# Side-chain swaps in a minibinder against an Fe2OG dioxygenase domain

The target was an Fe2OG dioxygenase domain-containing protein from the Terrabacteria group.

Target sequence: MKEQPIVLHAEPFVAQYEQIITPAECRELIELAKQHIQPAQFFGHTGERKSDFTWLPHYSYGIVSRVSERIASIMTLPLNHAEPLQAARYEVGGKFDAHMDCYNTGTEYGRERVEHGGQRIYTAILYLNVVEAGGETVFPSLNLTVTPSEGKLLIFENCKRGTNEPHPLSMHEGCAVHEGEKWIATLWFREKPQY

Starting binder sequence: EEAVYAQDPDDPFAQYLIYLERAFPRLLKSDDEEESIERFRAEAIPAALAEVARMGSDDPDAAARFIENALPFIDAMIDAYRRRRR

This is the structural model for those sequences.
């Protein structure tokens, strides 16, 4: 039986699900991620993203496959269309400035990615902990604010319905963390199978 | 108004992991578990070096760090394969 979403917006579709994994699963994933995370600068980011993160293959560690398969099942999407699970930590001052998740086909890099694996059509963000202050996900064009909570899943469309064209209203930001820390795990679902 | 695409320079490592997940089923076709694992290892490391070369970095430390970050996942995928065969 599929879990029932809380629908926040119809087009682009934005919805959340409460507690899709247990607190123990959240902790297990955090402990695994701690062994692998690197600062965003290691991956070429600058001041627009202040976080530490890593990628985790779907079928490597048991917790990764369980979480990734759970998300894909909830979304009724094939997991092999998703990029590896990205686990990220935001400390105080950690943020991710407003952006769209789609690859930019105005660049050769973006065109190559879309050509080989398709555009990012859905984003799934799994919140792994409660943030004492800050760290909300905000969609400024939709006037939506999503507050982190343990095991909450946020899903949204990145593209205009029925196309691979970026939806400008999907623009979102990870607001600065003011107190505590924020852990999330993200899956990006592409148009085509990745494996 | 100032819509900005995610700059995703970390995509090369993600693409490498996708490659590993794509290669994994193809390389594990042998009934001989150790032969299958050997083939996977033999392909996984050169693929990482190829991805580093594709990135265009001349920094040998960048290649070493990429490989060092990849090794735990290669091992974890092999362990997952063994668990499924049990």
């Amino acid at each position: 039986m599929k879990e029932q979403p809380i629908v926040l917006h119809a087009e682009p579709f934005v919805a959340q699900y409460e507690q899709i994994i247990t607190p123990a699963e959240c902790r297990e994933l955090i402990e695994l991620a701690k062994q692998h995370i690197q600062p965003a600068q290691f991956f070429g980011h600058t001041g627009e993203r202040k976080s530490d993160f890593t990628w985790l293959p779907h079928y490597s560690y048991g917790i990764v496959s369980r979480v990734s398969e759970r998300i894909a099942s909830i979304m009724t999407l094939p997991l092999n269309h998703a990029e590896p699970l990205q686990a990220a930590r935001y400390e105080v001052g950690g943020k991710f400035d407003a952006h769209m998740d789609c690859y930019n086909t105005g660049t050769e890099y973006g065109r190559e990615r879309v050509e080989h694996g398709g555009q990012r059509i859905y984003t799934a963000i799994l919140y792994l902990n409660v943030v004492e202050a800050g760290g909300e996900t905000v969609f400024p064009s939709l006037n939506l604010t999503v507050t982190p909570s343990e095991g909450k899943l946020l899903i949204f469309e990145n593209c205009k319905r029925g196309t691979n064209e970026p939806h400008p209203l999907s623009m979102h930001e990870g607001c600065a963390v003011h107190e505590g820390e924020k852990w999330i795990a993200t899956l990006w679902f592409r148009e085509k199978p990745q494996y | 108004e100032e819509a900005v695409y995610a700059q995703d320079p970390d995509d090369p490592f993600a693409q490498y992991l996708i490659y590993l997940e794509r290669a994994f089923p193809r390389l594990l076709k042998s009934d001989d578990e150790e032969e299958s694992i050997e083939r996977f290892r033999a392909e996984a490391i050169p693929a990482a070096l190829a991805e580093v070369a594709r990135m265009g970095s001349d920094d040998p430390d960048a290649a070493a760090r990429f490989i060092e970050n990849a090794l735990p996942f290669i091992d974890a995928m092999i362990d997952a394969y063994r668990r499924r065969r049990r």

All structures and binding effects described here were predicted by computation, and none was measured.

## Helix 1 and its surroundings

The first variant combined E2→W + A3→I + R22→Y. In the binder's opening loop, E2 had no stable partner and A3 only grazed target M100, while R22 in helix 1 lay against target Y195 and hydrogen-bonded to the backbone of Q194. The result was a large predicted loss, so the starting design remained the template, the design on which further swaps were made. Y22 still met Y195 but lacked the hydrogen bond, and neither W2 nor I3 engaged the target. The missing bond may have mattered, though the three swaps could not be separated.

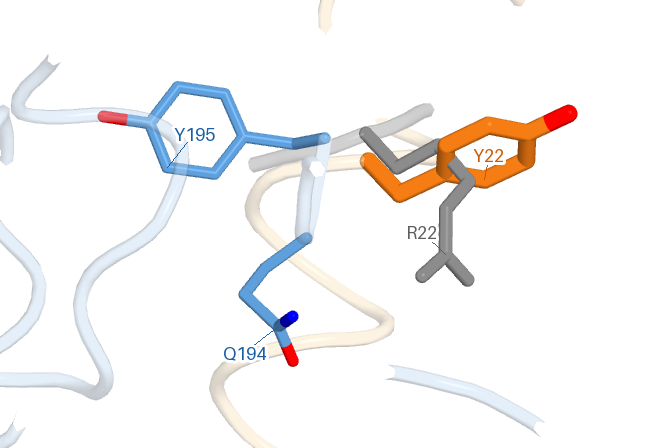
R22→Y beside target Q194 and Y195, with the old side chain in gray, the new one in orange and target residues in blue. Here and below, any dashes link polar atoms that lie close in one sampled model; the text goes by what most predictions agree on, which may be fewer bonds.

L17→N put a polar amide in place of a leucine that rested on target W55, P57 and P84. It brought a large predicted loss. The variant could not be placed reliably on the target, so there were no new contacts to interpret. Plausibly, this template depended on the leucine's hydrophobic contact with those three rings.

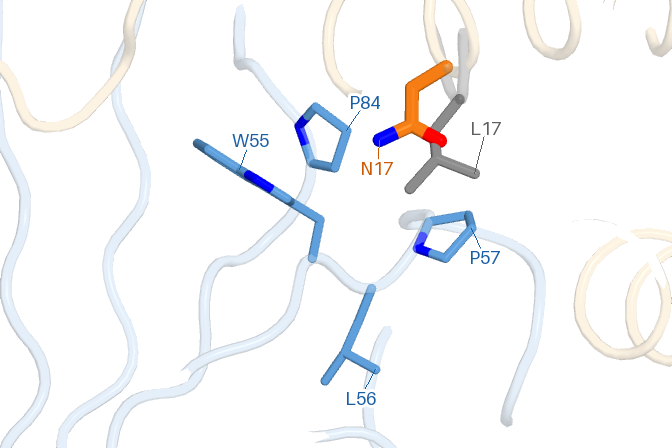
L17→N, overlaid on the template's pose, with target W55, L56, P57 and P84.

One turn earlier in the helix, F13→R exchanged an aromatic ring touching target W55 for a flexible, charged side chain. Here too the predicted loss was large, and no dependable binding pose emerged. The phenylalanine may have helped seat the start of helix 1 against the tryptophan.

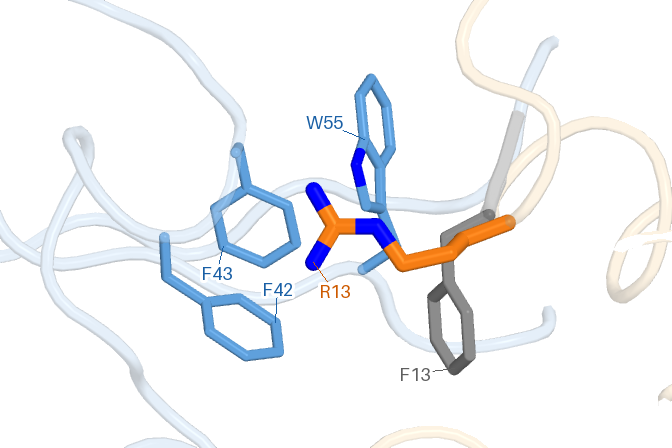
F13→R, overlaid on the template's pose, with target F42, F43 and W55.

E21→M replaced a glutamate that contacted target P57, H58 and Y195 and hydrogen-bonded to the backbone of H58 and Y59. The swap gave a predicted gain, and the variant became the template. M21 gave up the hydrogen bonds but kept the other three contacts and added target P84, while binder Q15 left target R113. Burying a carboxylate means stripping away its water, so methionine probably suited this ring-lined site at lower cost.

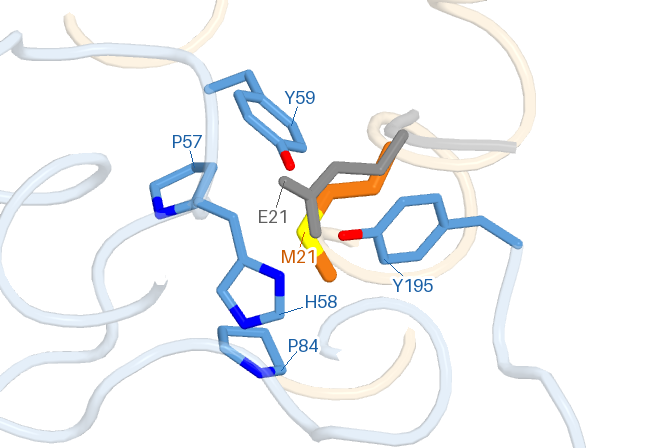
E21→M among target P57, H58, Y59, P84 and Y195.

With M21 in place, L17→N was tried again, the leucine still lying on target W55, P57 and P84. This time it produced a predicted gain, and N17 was carried forward. The asparagine retained all three partners, reached target L56 and hydrogen-bonded to its backbone. Elsewhere, binder D8 picked up target Y109 and binder A80 loosened from target S60. The same swap had thus gone opposite ways in templates differing by one residue. Perhaps M21 supplied enough hydrophobic anchoring to let position 17 take on a polar role.

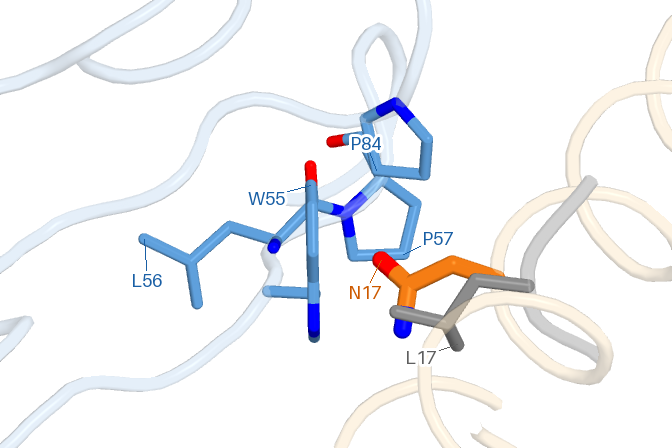
L17→N in the M21 template, with target W55, L56, P57 and P84.

## The opening loop and the two contact helices

A6→V enlarged a loop residue that touched target H99 and shared a backbone-to-backbone hydrogen bond with M100. A large predicted loss followed. V6 contacted target F96 and H99, but the backbone bond was gone. Binder P12 also gained target F43, while D8 lost Y109. The branched side chain probably pushed the loop out of its close pairing with the target's main chain.

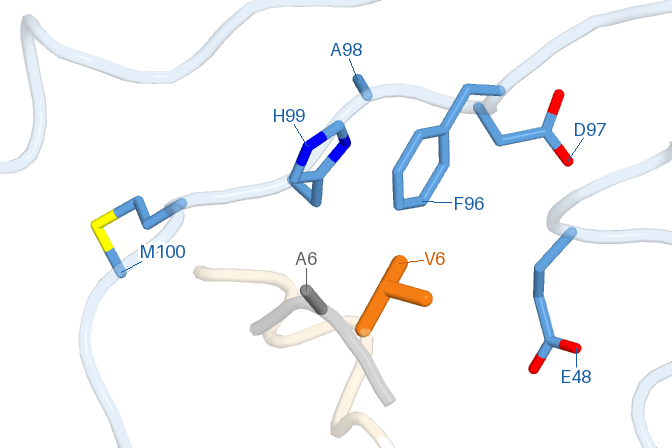
A6→V near target F96, A98, H99 and M100.

Back in helix 1, N17→W replaced the asparagine that bonded to the backbone of target L56 and nestled among W55, L56, P57 and P84. The predicted loss was large. W17 kept three of these partners and bonded to the W55 backbone, but lost L56 entirely. Binder D8 and F24 also parted from target Y109 and Y59, respectively, suggesting that the bulky indole shifted the helix.

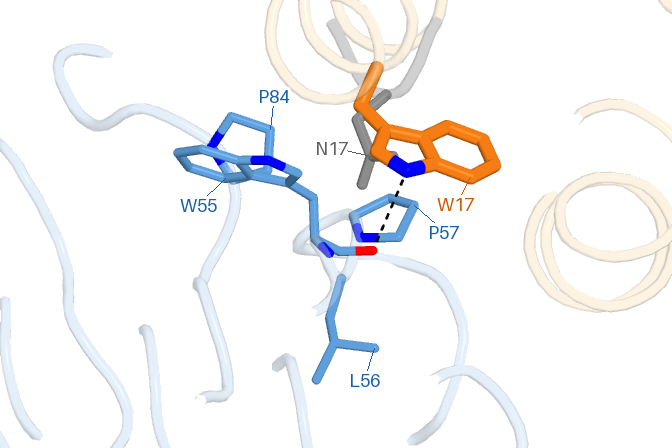
N17→W with target W55, L56, P57 and P84.

In helix 3, N69→R lengthened a residue that only skimmed target Q35, H36 and Q38. Predicted binding was essentially unchanged, and the template kept N69. The arginine settled against Q38, while binder D8 lost target Y109 and binder F13 lost target F43. These small changes may have offset one another.

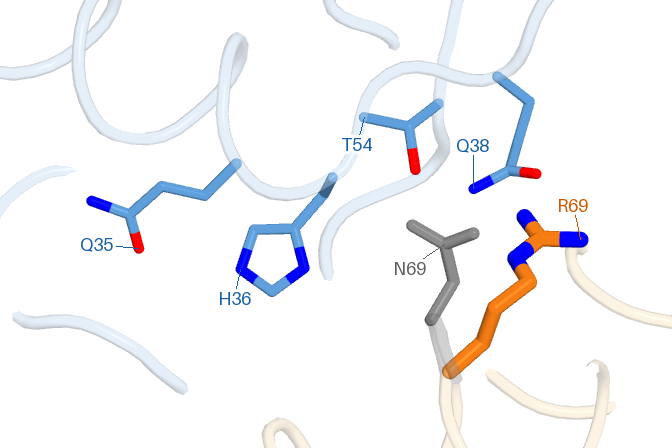
N69→R near target Q35, H36, Q38 and T54.

A14→S added a hydroxyl to a helix 1 alanine that sat against target W55. Small as it was, the swap caused a large predicted loss. S14 still touched W55, but contacts shifted elsewhere: binder Q7 and Q15 gained target H45 and R113, while binder A6 and P9 lost target H99 and G44. An unpartnered hydroxyl beside the ring, or serine's weaker preference for helices, could have been responsible.

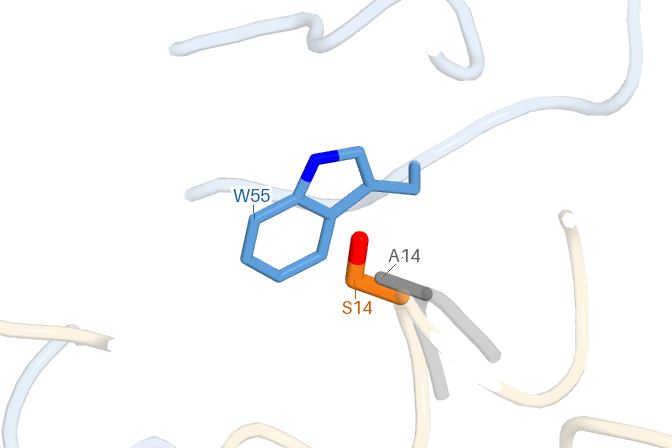
A14→S beside target W55.

A14→R replaced the same alanine, whose sole partner was target W55, with a much longer side chain. There was no clear predicted gain or loss, and the alanine stayed. R14 contacted target W55 and P84, formed a salt bridge with E83 and hydrogen-bonded to Y103. It also brought its positive charge close to target R113 and R120, and that repulsion may have cancelled the benefit of the added contacts.

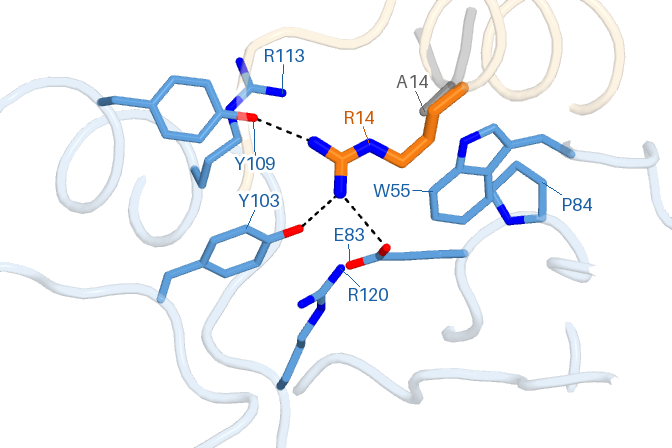
A14→R among target W55, E83, P84, Y103, R113 and R120.

## Helix 3 alongside helix 1

The next variant changed three arginines, R22→I + R65→K + R84→K. Binder R22 engaged target Y195 and the Q194 backbone, R65 leaned on target F42, and R84 touched target Y59 while forming a salt bridge with E69. Together the swaps gave a large predicted loss. I22 kept only Y195, K65 scarcely reached F42, and K84 had no lasting contact. The salt bridge from binder D8 to target R120 also disappeared. The shorter replacements likely could not match arginine's reach and hydrogen bonding, but no single swap could be blamed.

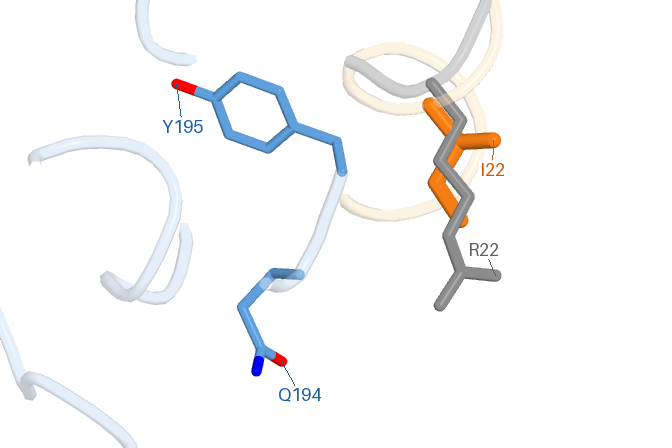
R22→I beside target Q194 and Y195.

M77→V shortened a helix 3 side chain that lay across target Y59 and S60. This was a predicted loss. V77 only brushed those residues, and new contacts from binder N69 to target Q38 and binder A80 to target S60 apparently did not make up for its lack of reach.

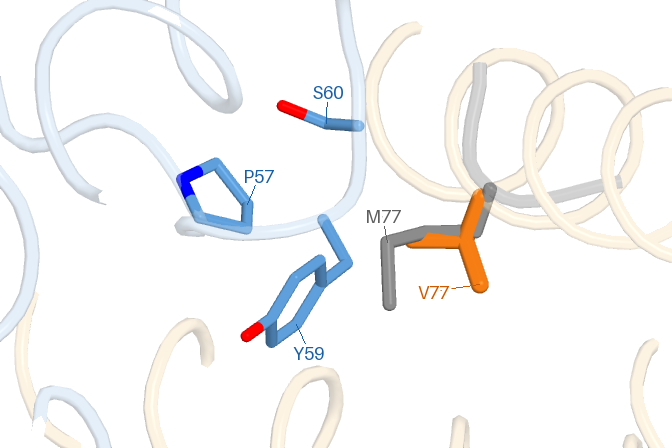
M77→V near target P57, Y59 and S60.

Next door, A76→V added bulk to an alanine tucked against target S60 and Y61. It too registered a predicted loss. V76 had the same partners, so the contacts did not explain the result. Crowding or valine's poor fit in helices might have contributed.

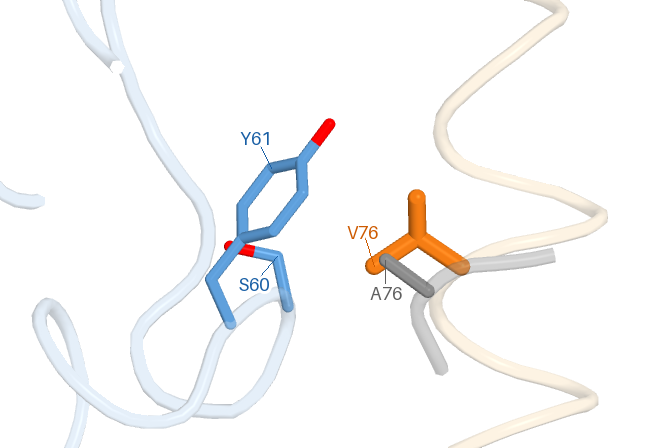
A76→V beside target S60 and Y61.

A14→F + M77→T + A80→N spanned both helices. In the template, A14 touched target W55, M77 covered target Y59 and S60, and A80 made only glancing contact with that pair. The combination yielded a predicted gain, and all three swaps entered the template. F14 spread over target W55, E83, P84 and R113 without the charge that R14 had carried. T77 hardly reached Y59 and S60, but N80 rested on Y59 and hydrogen-bonded to target S65 and the S60 backbone. Binder L20 also gained target P57, and binder N69 bonded to the backbone of target H36. F14 and N80 may have outweighed the thinner contact at position 77, although none of these swaps was tested alone.

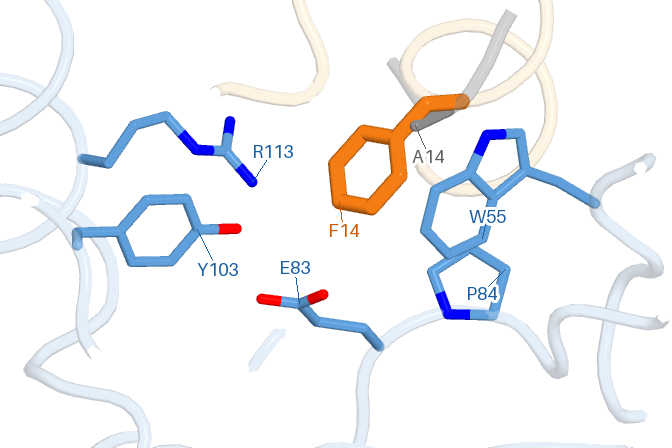
A14→F among target W55, E83, P84, Y103 and R113.

## From the opening loop into helix 1

D10→L made a loop residue hydrophobic where it had only faint contact with target Y109. Predicted binding stayed about level, and the swap was not kept. L10 engaged Y109 no better, and binder F14 lost target R113. The position seemed too peripheral for leucine to add much.

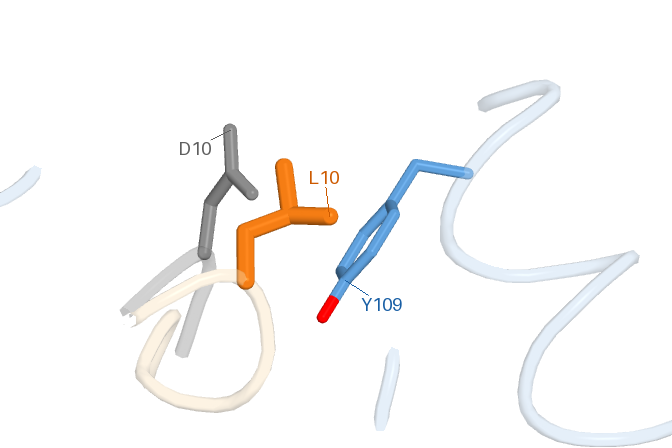
D10→L near target Y109.

Q7→T altered a loop glutamine with no persistent target partner. Again the prediction showed little change, leaving the template as it was. T7 just grazed target E48, consistent with a side chain that contributed little in either form.

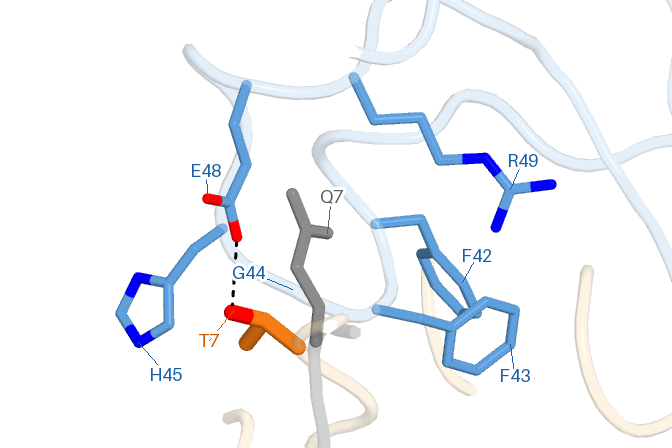
Q7→T near target F43, G44, H45 and E48.

L20→G removed a helix 1 side chain that pressed against target P57. The variant suffered a large predicted loss, and its placement on the target was uncertain. Glycine offers no side chain for packing and tends to destabilize helices, so both the interface and the binder's own fold may have been affected.

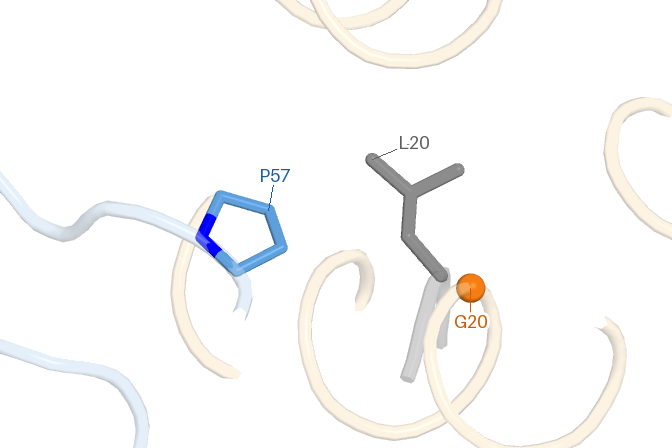
L20→G, overlaid on the template's pose, beside target P57.

D8→L replaced a loop aspartate that lay against target Y109. The predicted effect was roughly neutral, and D8 was retained. L8 reached target Y103, Y109 and R113, while binder Q7 gained target G44 and H45 and binder P9 gained target W55. However, binder Y5, F14 and N69 lost contacts with target C102, R113 and H36, respectively. The variant appeared to trade one set of contacts for another.

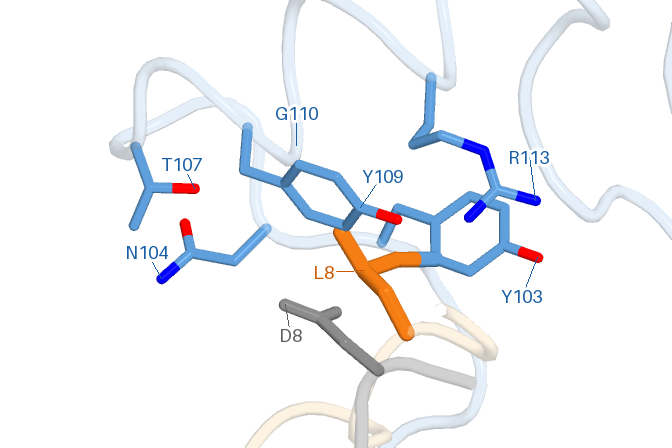
D8→L among target Y103, Y109 and R113.

## The whole interface

The best design carried A14→F + L17→N + E21→M + M77→T + A80→N. It showed a large predicted gain over the starting binder, and its interface was modelled with confidence.

Final binder sequence: EEAVYAQDPDDPFFQYNIYLMRAFPRLLKSDDEEESIERFRAEAIPAALAEVARMGSDDPDAAARFIENALPFIDATIDNYRRRRR

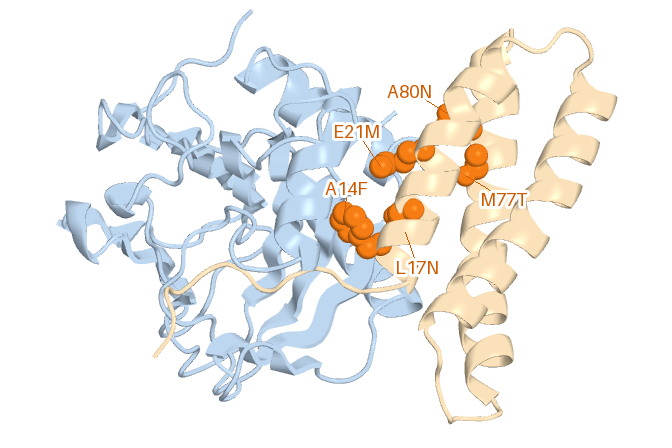
The final complex, with the target in pale blue, the binder in pale orange and side chains that differ from the start as orange spheres.

The predictions favored a mostly hydrophobic helix 1 face over target W55, P57, P84 and Y195, with phenylalanine at binder position 13, leucine at 20 and methionine at 21. Asparagine at 17 added hydrogen bonding to the target backbone, but was favored only once M21 was present. Phenylalanine at 14 extended this face as part of a favorable triple swap.

On helix 3, the favored design kept a small alanine at 76 against target S60 and Y61, and used asparagine at 80 to bond with target S60 and S65. Arginines at binder positions 22, 65 and 84 were preferred as a group. In the opening loop, binder V4 and A6 paired with the backbone of target M100, whereas positions 7, 8 and 10, like 69 in helix 3, tolerated the swaps tried.

The predictions argued against valine at binder positions 6 and 76, arginine at 13, serine at 14, tryptophan at 17 and glycine at 20, and against M77→V on its own. Overall, they favored snug nonpolar packing on the target's rings, together with hydrogen bonds to its exposed backbone.